# Editing a helical minibinder against a DUF2141 protein

The target was a DUF2141 domain-containing protein from Carboxylicivirga, possibly just one domain of the full protein.

Target sequence: METVILSAKNRNEYVELTTGVKLVTIEVSRQNCKDVLLEVVDEQGQSKGKPLEKWLPQIKAKNIAGLRFMMNDFSTKPIEIKLTWK

Starting minibinder, 92 residues: SEEEENERALDRIIERFLELFRAYEKAKAKAKALGSEELERKVAEAARYLRQFASLILIAHRFGLARDPDVQGRLEEAKRKIEKLVREVMNN

Here is the predicted structure of the unmutated complex.
Amino acid sequence: METVILSAKNRNEYVELTTGVKLVTIEVSRQNCKDVLLEVVDEQGQSKGKPLEKWLPQIKAKNIAGLRFMMNDFSTKPIEIKLTWK
Amino acid sequence: SEEEENERALDRIIERFLELFRAYEKAKAKAKALGSEELERKVAEAARYLRQFASLILIAHRFGLARDPDVQGRLEEAKRKIEKLVREVMNN
Repeated sequence: METVILSAKNRNEYVELTTGVKLVTIEVSRQNCKDVLLEVVDEQGQSKGKPLEKWLPQIKAKNIAGLRFMMNDFSTKPIEIKLTWK
Repeated sequence: SEEEENERALDRIIERFLELFRAYEKAKAKAKALGSEELERKVAEAARYLRQFASLILIAHRFGLARDPDVQGRLEEAKRKIEKLVREVMNN
């Protein structure tokens, strides 16, 4: 399990995953998911971005190398996102 | 449908944002390596426009406004400012 904390001082966070990941489970409050963009990066460096809520509750793909979280400019409260992958 | 067209427009806007963000990251790295207060100020300004862009994306998503002319105009303005600032940093 990995925890990402976004805040006014750290509005962007990249999480590098282990090799061979095909499933990421995302836990975040309903209110917090509306303030975040998530880019999913594959092992070839190709990526796709969507509002976080469109990825919930799970990302399933052939391969997942990393996740980039980007918090919007309007939110000032810390946003906690919990990740589990396999 | 109208929802599908808005979703495709939103996807294109997000792709543009990610390109700008990567260009910004390169400019940020260069300004830091050079240790220039002037260039770091330009990077900080570009970061503010990137945050505005991301906020507009999330507003466009929340309210179905990805194809709205006013939203598109604000996105284009932010893009131009980011590109100008990044170019100014990268030309050093």

The target site lay largely on strands, which carried the nonpolar residues Val36, Leu37, Pro51 and Met70 along with the charged Glu39 and Arg68. Loops contributed Arg11, Asn72, Asp73 and Phe74, and helical segments added Lys34, Glu53 and Lys54. Every structure and effect on binding described here came from computation, not from experiment.

Each mutant was compared with the parent sequence, meaning the best design at that point. The first parent was the starting minibinder, which could not be placed on the target with confidence.

## L58V

Leu58, in the binder's second helix, had no assignable contacts and was shortened to valine. With L58V applied, predicted binding to the target was reduced, and the edit was dropped. The mutant's placement was also uncertain, so contacts could not explain the result, although valine's shorter reach and weaker preference for helices may have contributed.

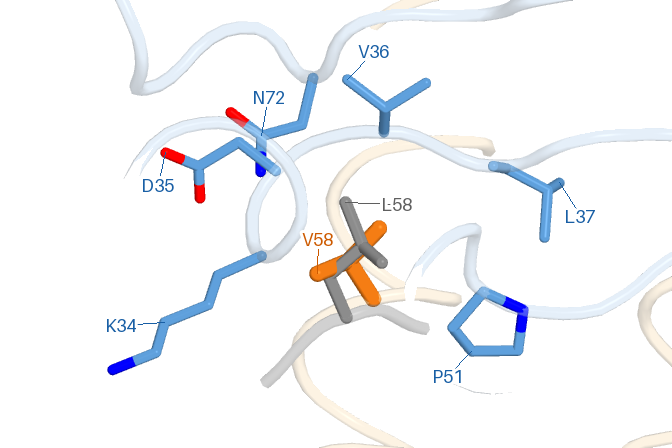
L58V is shown with the old side chain in gray, the new one in orange, and target residues including Val36, Leu37 and Pro51 in blue. These views use one predicted model apiece and draw its polar contacts as dashes; the text counts only contacts that most of the models share.

## E25D

Glu25, in the binder's first helix and without known target partners, became aspartate. In the modelling, the E25D mutant bound about as strongly as the parent sequence, which stayed in place. The edit kept the negative charge on a shorter side chain, and no reliable binding arrangement emerged.

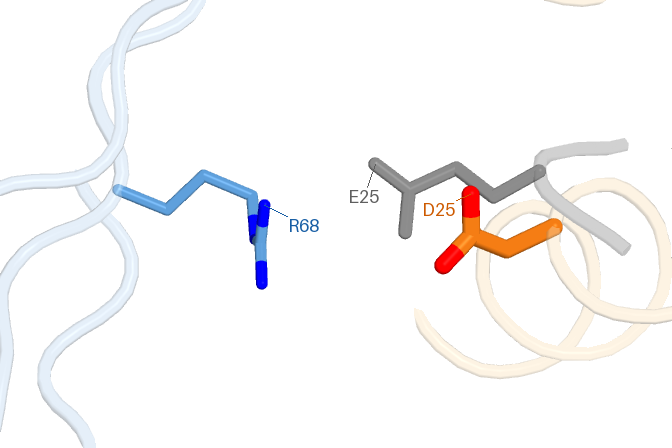
E25D is shown beside target Arg68.

## L58W

Binder Leu58, its contacts still undefined, was replaced by tryptophan, the largest aromatic residue. Predicted binding after L58W was weaker, and leucine stayed. The complex remained too uncertain to show why, though the bulky indole may have been hard to accommodate.

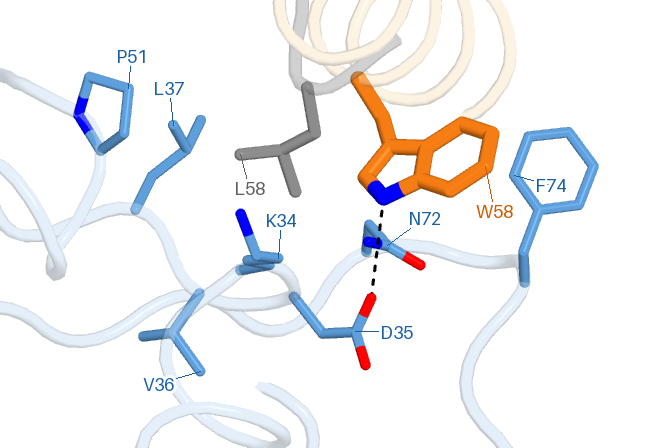
L58W is shown with target residues including Leu37, Pro51, Asn72 and Phe74.

## L58F

The same binder leucine was changed to phenylalanine. With L58F applied, computed binding was enhanced, and this mutant became the parent sequence. The binder now took a well-defined position, with Phe58 resting against target Asp35, Val36, Leu37 and Asn72. Since valine and tryptophan had both fared worse than leucine, the likely explanation was fit: a single flat ring seemed to match this surface in size and shape.

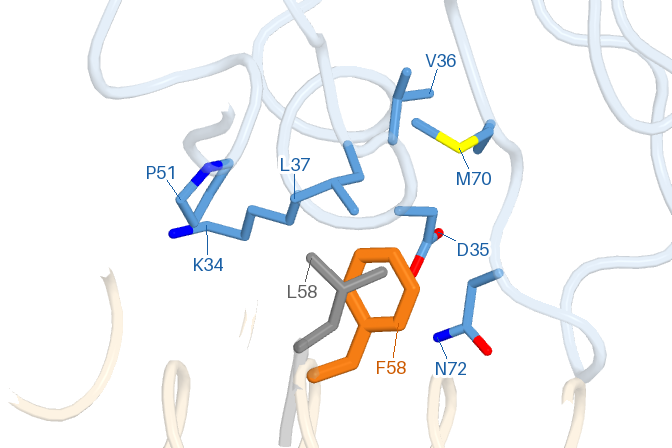
L58F is shown with target residues including Asp35, Val36, Leu37 and Asn72.

## E7K

Glu7, early in the binder's first helix, formed a salt bridge with target Lys54 before being swapped for lysine. The E7K mutant was predicted to bind far less strongly than the parent sequence and was discarded. It no longer had a dependable position on the target. Reversing the charge probably turned attraction into repulsion near target Lys54 and Lys50.

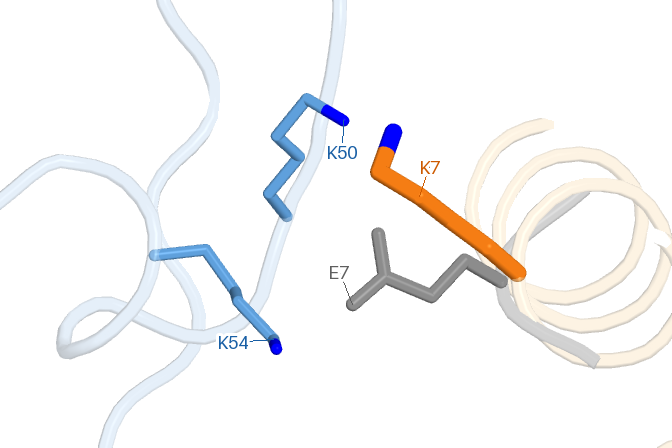
The E7K mutant is overlaid on the earlier design's pose, with target Lys50 and Lys54.

## L10N

Leu10 of the binder's first helix, which lay against target Pro51, became asparagine. Modelled binding after L10N was greatly reduced, so the edit was not kept. The mutant could not be placed reliably. Asparagine is polar and a poor helix former, so it may have unsettled the helix as well as removing a nonpolar contact.

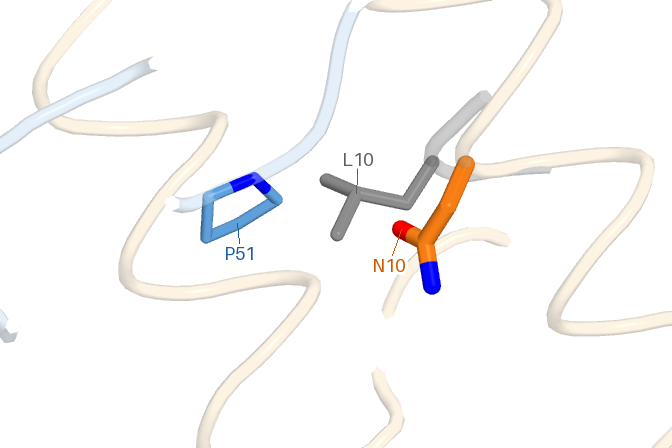
L10N is shown next to target Pro51.

## I14V

Ile14, a turn further along the binder helix, touched target Leu37, Gly49, Lys50 and Pro51. With I14V applied, binding was expected to be weaker, and isoleucine was retained. The binding arrangement again became uncertain. Valine is only one carbon smaller, which suggested that isoleucine's full reach mattered on this part of the strand surface.

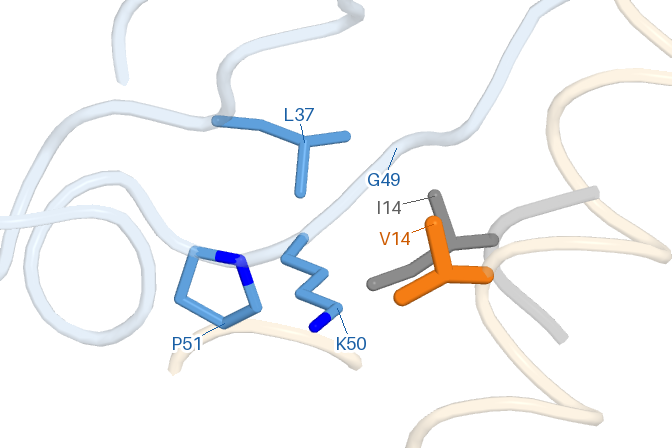
I14V is shown with target Leu37, Gly49, Lys50 and Pro51.

## A54L

Ala54, in the binder's second helix, had no consistent target contact and was enlarged to leucine. The A54L mutant was predicted to bind far more strongly than the parent sequence and replaced it, carrying L58F along.

Leu54 nestled against target Leu37, Met70 and Asn72, probably filling space that alanine had left empty. Elsewhere, binder Phe21 met target Asn12, binder Ser55 hydrogen-bonded to target Asn72, and binder Phe58 reached target Lys34. Binder Leu10 lost touch with target Pro51, so that contact appeared dispensable in this setting.

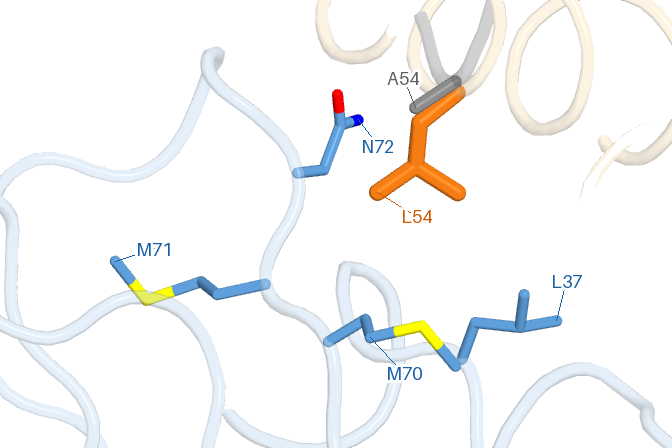
A54L is shown with target Leu37, Met70, Met71 and Asn72.

## R12E

Arg12, in the binder's first helix, made no lasting contact with the target and was changed to glutamate. Predicted binding after R12E was essentially unchanged, and the parent sequence stood. Glu12 did not engage the target either, which probably explained why this charge reversal was tolerated when E7K was not.

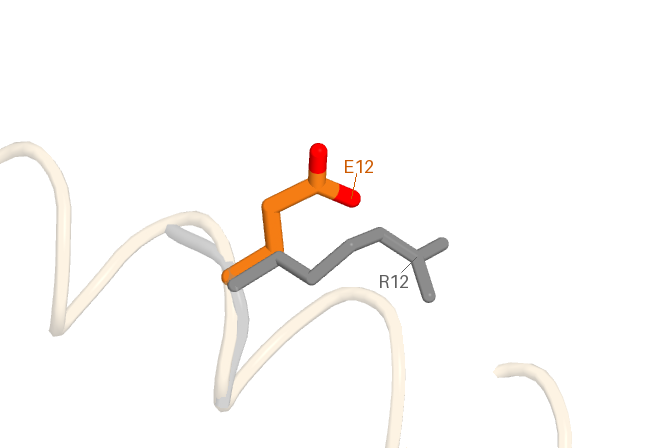
R12E is shown with no target residue close enough to draw.

## G64K

Gly64 sat in a binder loop, without a regular partner on the target. With G64K applied, computed binding was roughly maintained, and the edit was not adopted. The lysine found no partner either, so its added length and charge apparently mattered little to the interface.

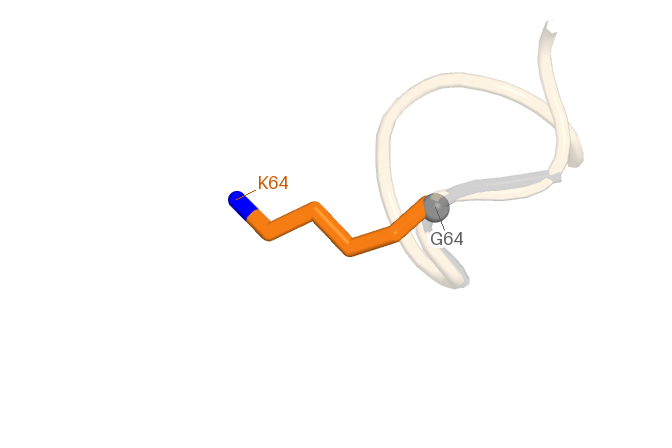
G64K is shown without target residues, none being nearby.

## F17K

Phe17, in the binder's first helix, covered target Leu37 and Met70 and was replaced by lysine. The F17K mutant bound far less strongly than the parent sequence in the prediction and was set aside. Lys17 only grazed target Met70. A flexible, charged side chain was presumably a poor substitute for a broad ring over this nonpolar patch.

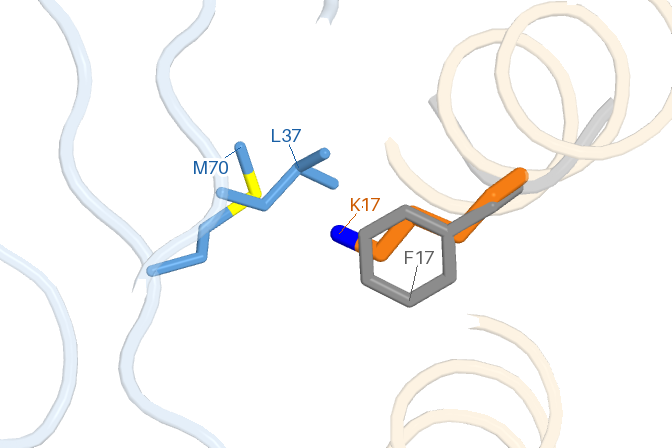
F17K is shown with target Leu37 and Met70.

## L54E

Binder Leu54, in contact with target Leu37, Met70 and Asn72, became glutamate. Modelled binding after L54E fell sharply, and leucine was kept.

Glu54 merely brushed target Met70 and Met71. Binder Phe17 and Phe21 parted from target Met70 and Asn12, respectively, and binder Ser55 lost its hydrogen bond to target Asn72. Binder Leu10 and Ile14 regained contacts around target Pro51, evidently without compensating. The cost of burying a carboxylate against nonpolar residues probably shifted the interface.

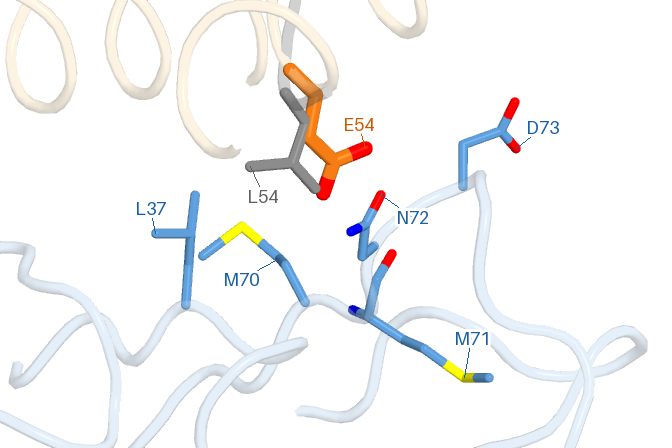
L54E is shown with target residues including Leu37, Met70, Met71 and Asn72.

## S55N

Ser55, in the binder's second helix, hydrogen-bonded to target Asn72 and leaned on Phe74. With S55N applied, predicted binding was enhanced, and the edit joined L58F and A54L in the parent sequence.

Asn55 hydrogen-bonded to both the backbone and the side chain of target Asp73, and lay against that residue and Phe74. Binder Phe58 also picked up target Pro51. The longer side chain, whose amide can donate and accept hydrogen bonds, seemed better matched to this loop than serine's hydroxyl.

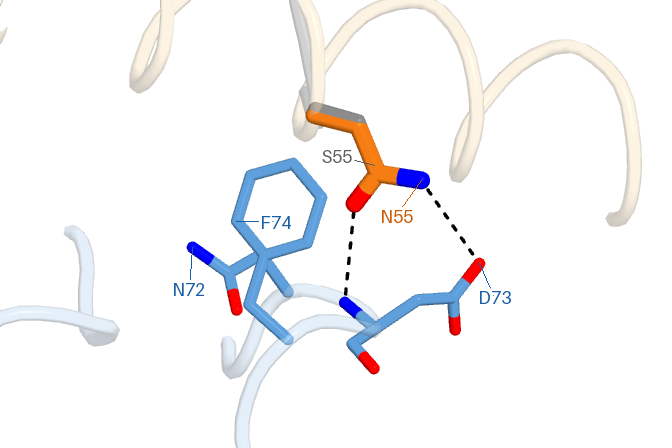
S55N is shown with target Asn72, Asp73 and Phe74.

## L54A

Binder Leu54, still against target Leu37, Met70 and Asn72, was returned to alanine, now with Asn55 present. The L54A mutant was computed to bind far less strongly than the parent sequence and was rejected.

Ala54 had no persistent target contact, and binder Phe17 and Phe21 lost target Met70 and Arg68, respectively. Changes elsewhere, including a new salt bridge from binder Asp11 to target Lys50, did not make up the difference. Together with L54E, this suggested that the position needed both bulk and nonpolar character.

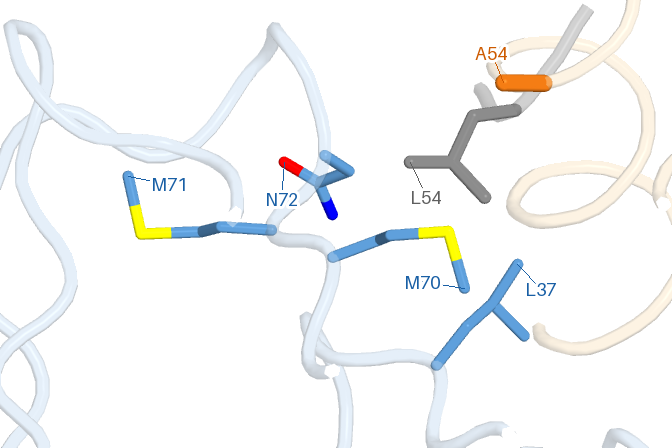
L54A is shown with target Leu37, Met70, Met71 and Asn72.

## R51Y

Arg51, in the binder's second helix, formed a salt bridge with target Asp73 but also sat near the like-charged target Arg11. It was changed to tyrosine. Expected binding after R51Y was reduced, and arginine stayed. Tyr51 rested on target Arg11, the salt bridge was gone, and binder Asn55 no longer packed against Asp73. Pairing with the aspartate was apparently worth more than relief from the repulsion.

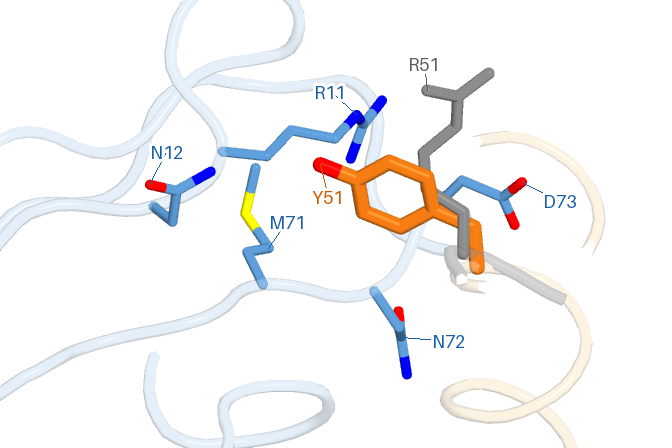
R51Y is shown with target residues including Arg11, Asn72 and Asp73.

## H61D

His61, late in the binder's second helix, touched target Pro51 and hydrogen-bonded to Glu53. With H61D applied, modelled binding was about the same, and the parent sequence was retained. Asp61 gave up those contacts and formed a salt bridge with target Lys54, while sitting close to the negative Glu53. The gain and the losses may have roughly cancelled.

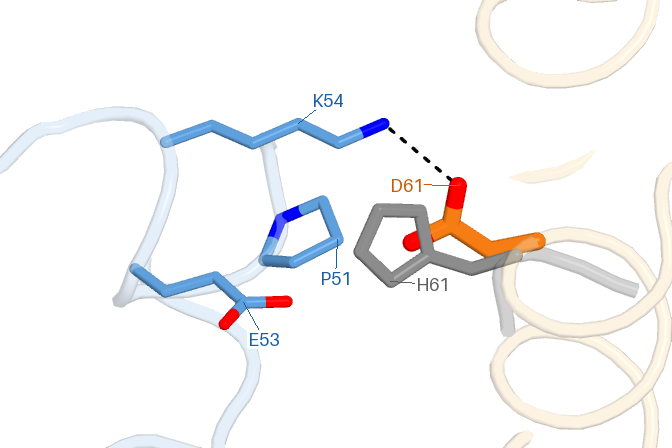
H61D is shown with target Pro51, Glu53 and Lys54.

## L18Y

Leu18, in the binder's first helix, lay against target Glu39 and Met70 and was replaced by tyrosine. The L18Y mutant was predicted to bind less strongly than the parent sequence and was not carried forward.

Tyr18 kept those partners and added target Leu37, while binder Phe21 reached target Met70 and binder Asp11 paired with target Lys48. However, binder Leu54 lost target Met70, and binder Phe58 lost target Pro51. The larger ring may have gained its contacts at the expense of more valuable packing by the second helix.

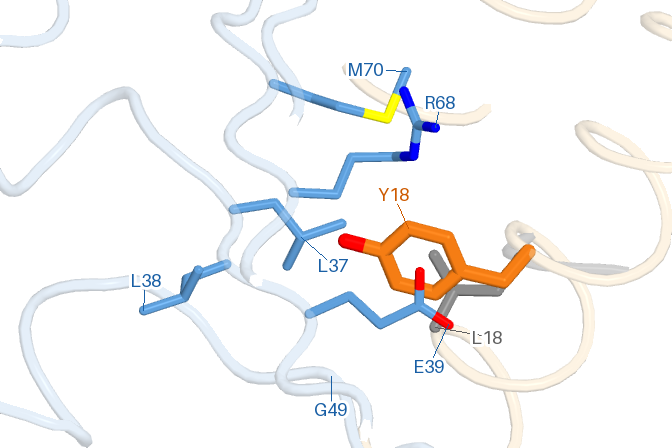
L18Y is shown with target residues including Leu37, Glu39, Arg68 and Met70.

## F21P

Phe21, in the binder's first helix, sat against target Asn12 and Arg68 and became proline. Computed binding after F21P was much weaker, and phenylalanine remained. Pro21 made only glancing contact with target Met70, and binder Leu18 lost its hold on that residue. Proline lacks the backbone NH that a helix relies on, so distortion probably added to the loss of the ring.

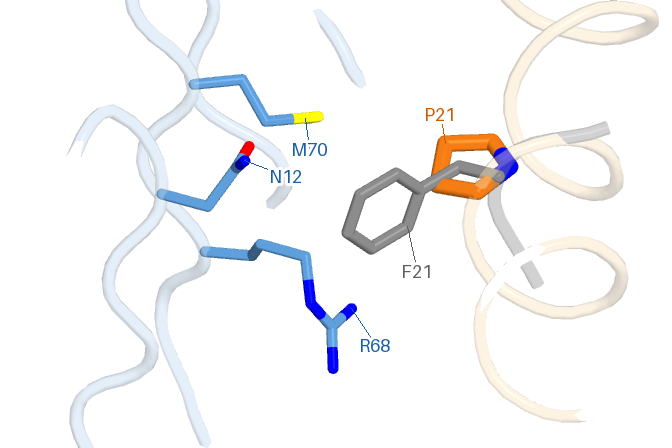
F21P is shown with target Asn12, Arg68 and Met70.

## The design with A54L, S55N and L58F

The best design overall carried A54L, S55N and L58F, all in the second helix. Its predicted binding was far better than that of the starting minibinder, and its interface was modelled with confidence.

Final sequence: SEEEENERALDRIIERFLELFRAYEKAKAKAKALGSEELERKVAEAARYLRQFLNLIFIAHRFGLARDPDVQGRLEEAKRKIEKLVREVMNN

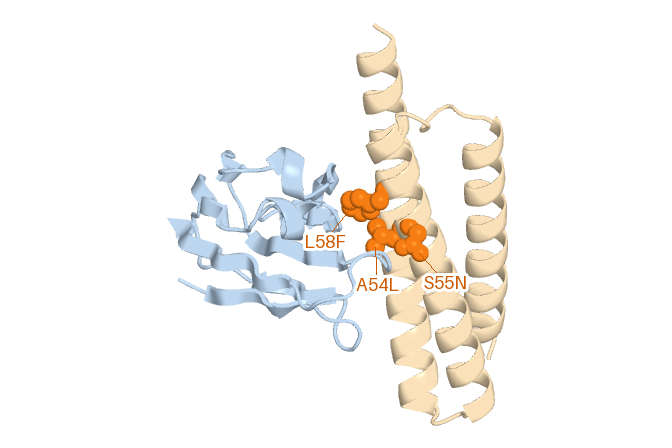
The whole final complex is shown with the target in pale blue, the binder in pale orange, and the side chains that differ from the start as orange spheres.

## What the target wanted from a binder

The predictions favored closely fitted nonpolar side chains over target Leu37 and Met70. On the binder's second helix, that meant leucine at position 54 and phenylalanine at 58. On its first helix, Ile14, Phe17 and Leu18 completed the patch, and Phe21 extended it toward target Asn12 and Arg68. Binder Leu10 was preferred to asparagine, possibly for the sake of the helix.

Around that patch, the predictions favored complementary polar groups: binder Asn55 and Arg51 at target Asp73, and binder Glu7 at target Lys54. The final model also paired binder Arg22 with target Glu39 and binder Glu25 with target Arg68, although no edit tested the removal of those charges. Binder positions 12, 61 and 64 tolerated the substitutions tried.

The predictions argued against putting charges on the nonpolar patch, shrinking its side chains, giving up the salt bridges at binder positions 7 and 51, or placing proline within the first helix. Extra bulk was no guarantee either: tryptophan at 58 and tyrosine at 18 both lowered predicted binding, suggesting that a side chain had to fit without disturbing its neighbors.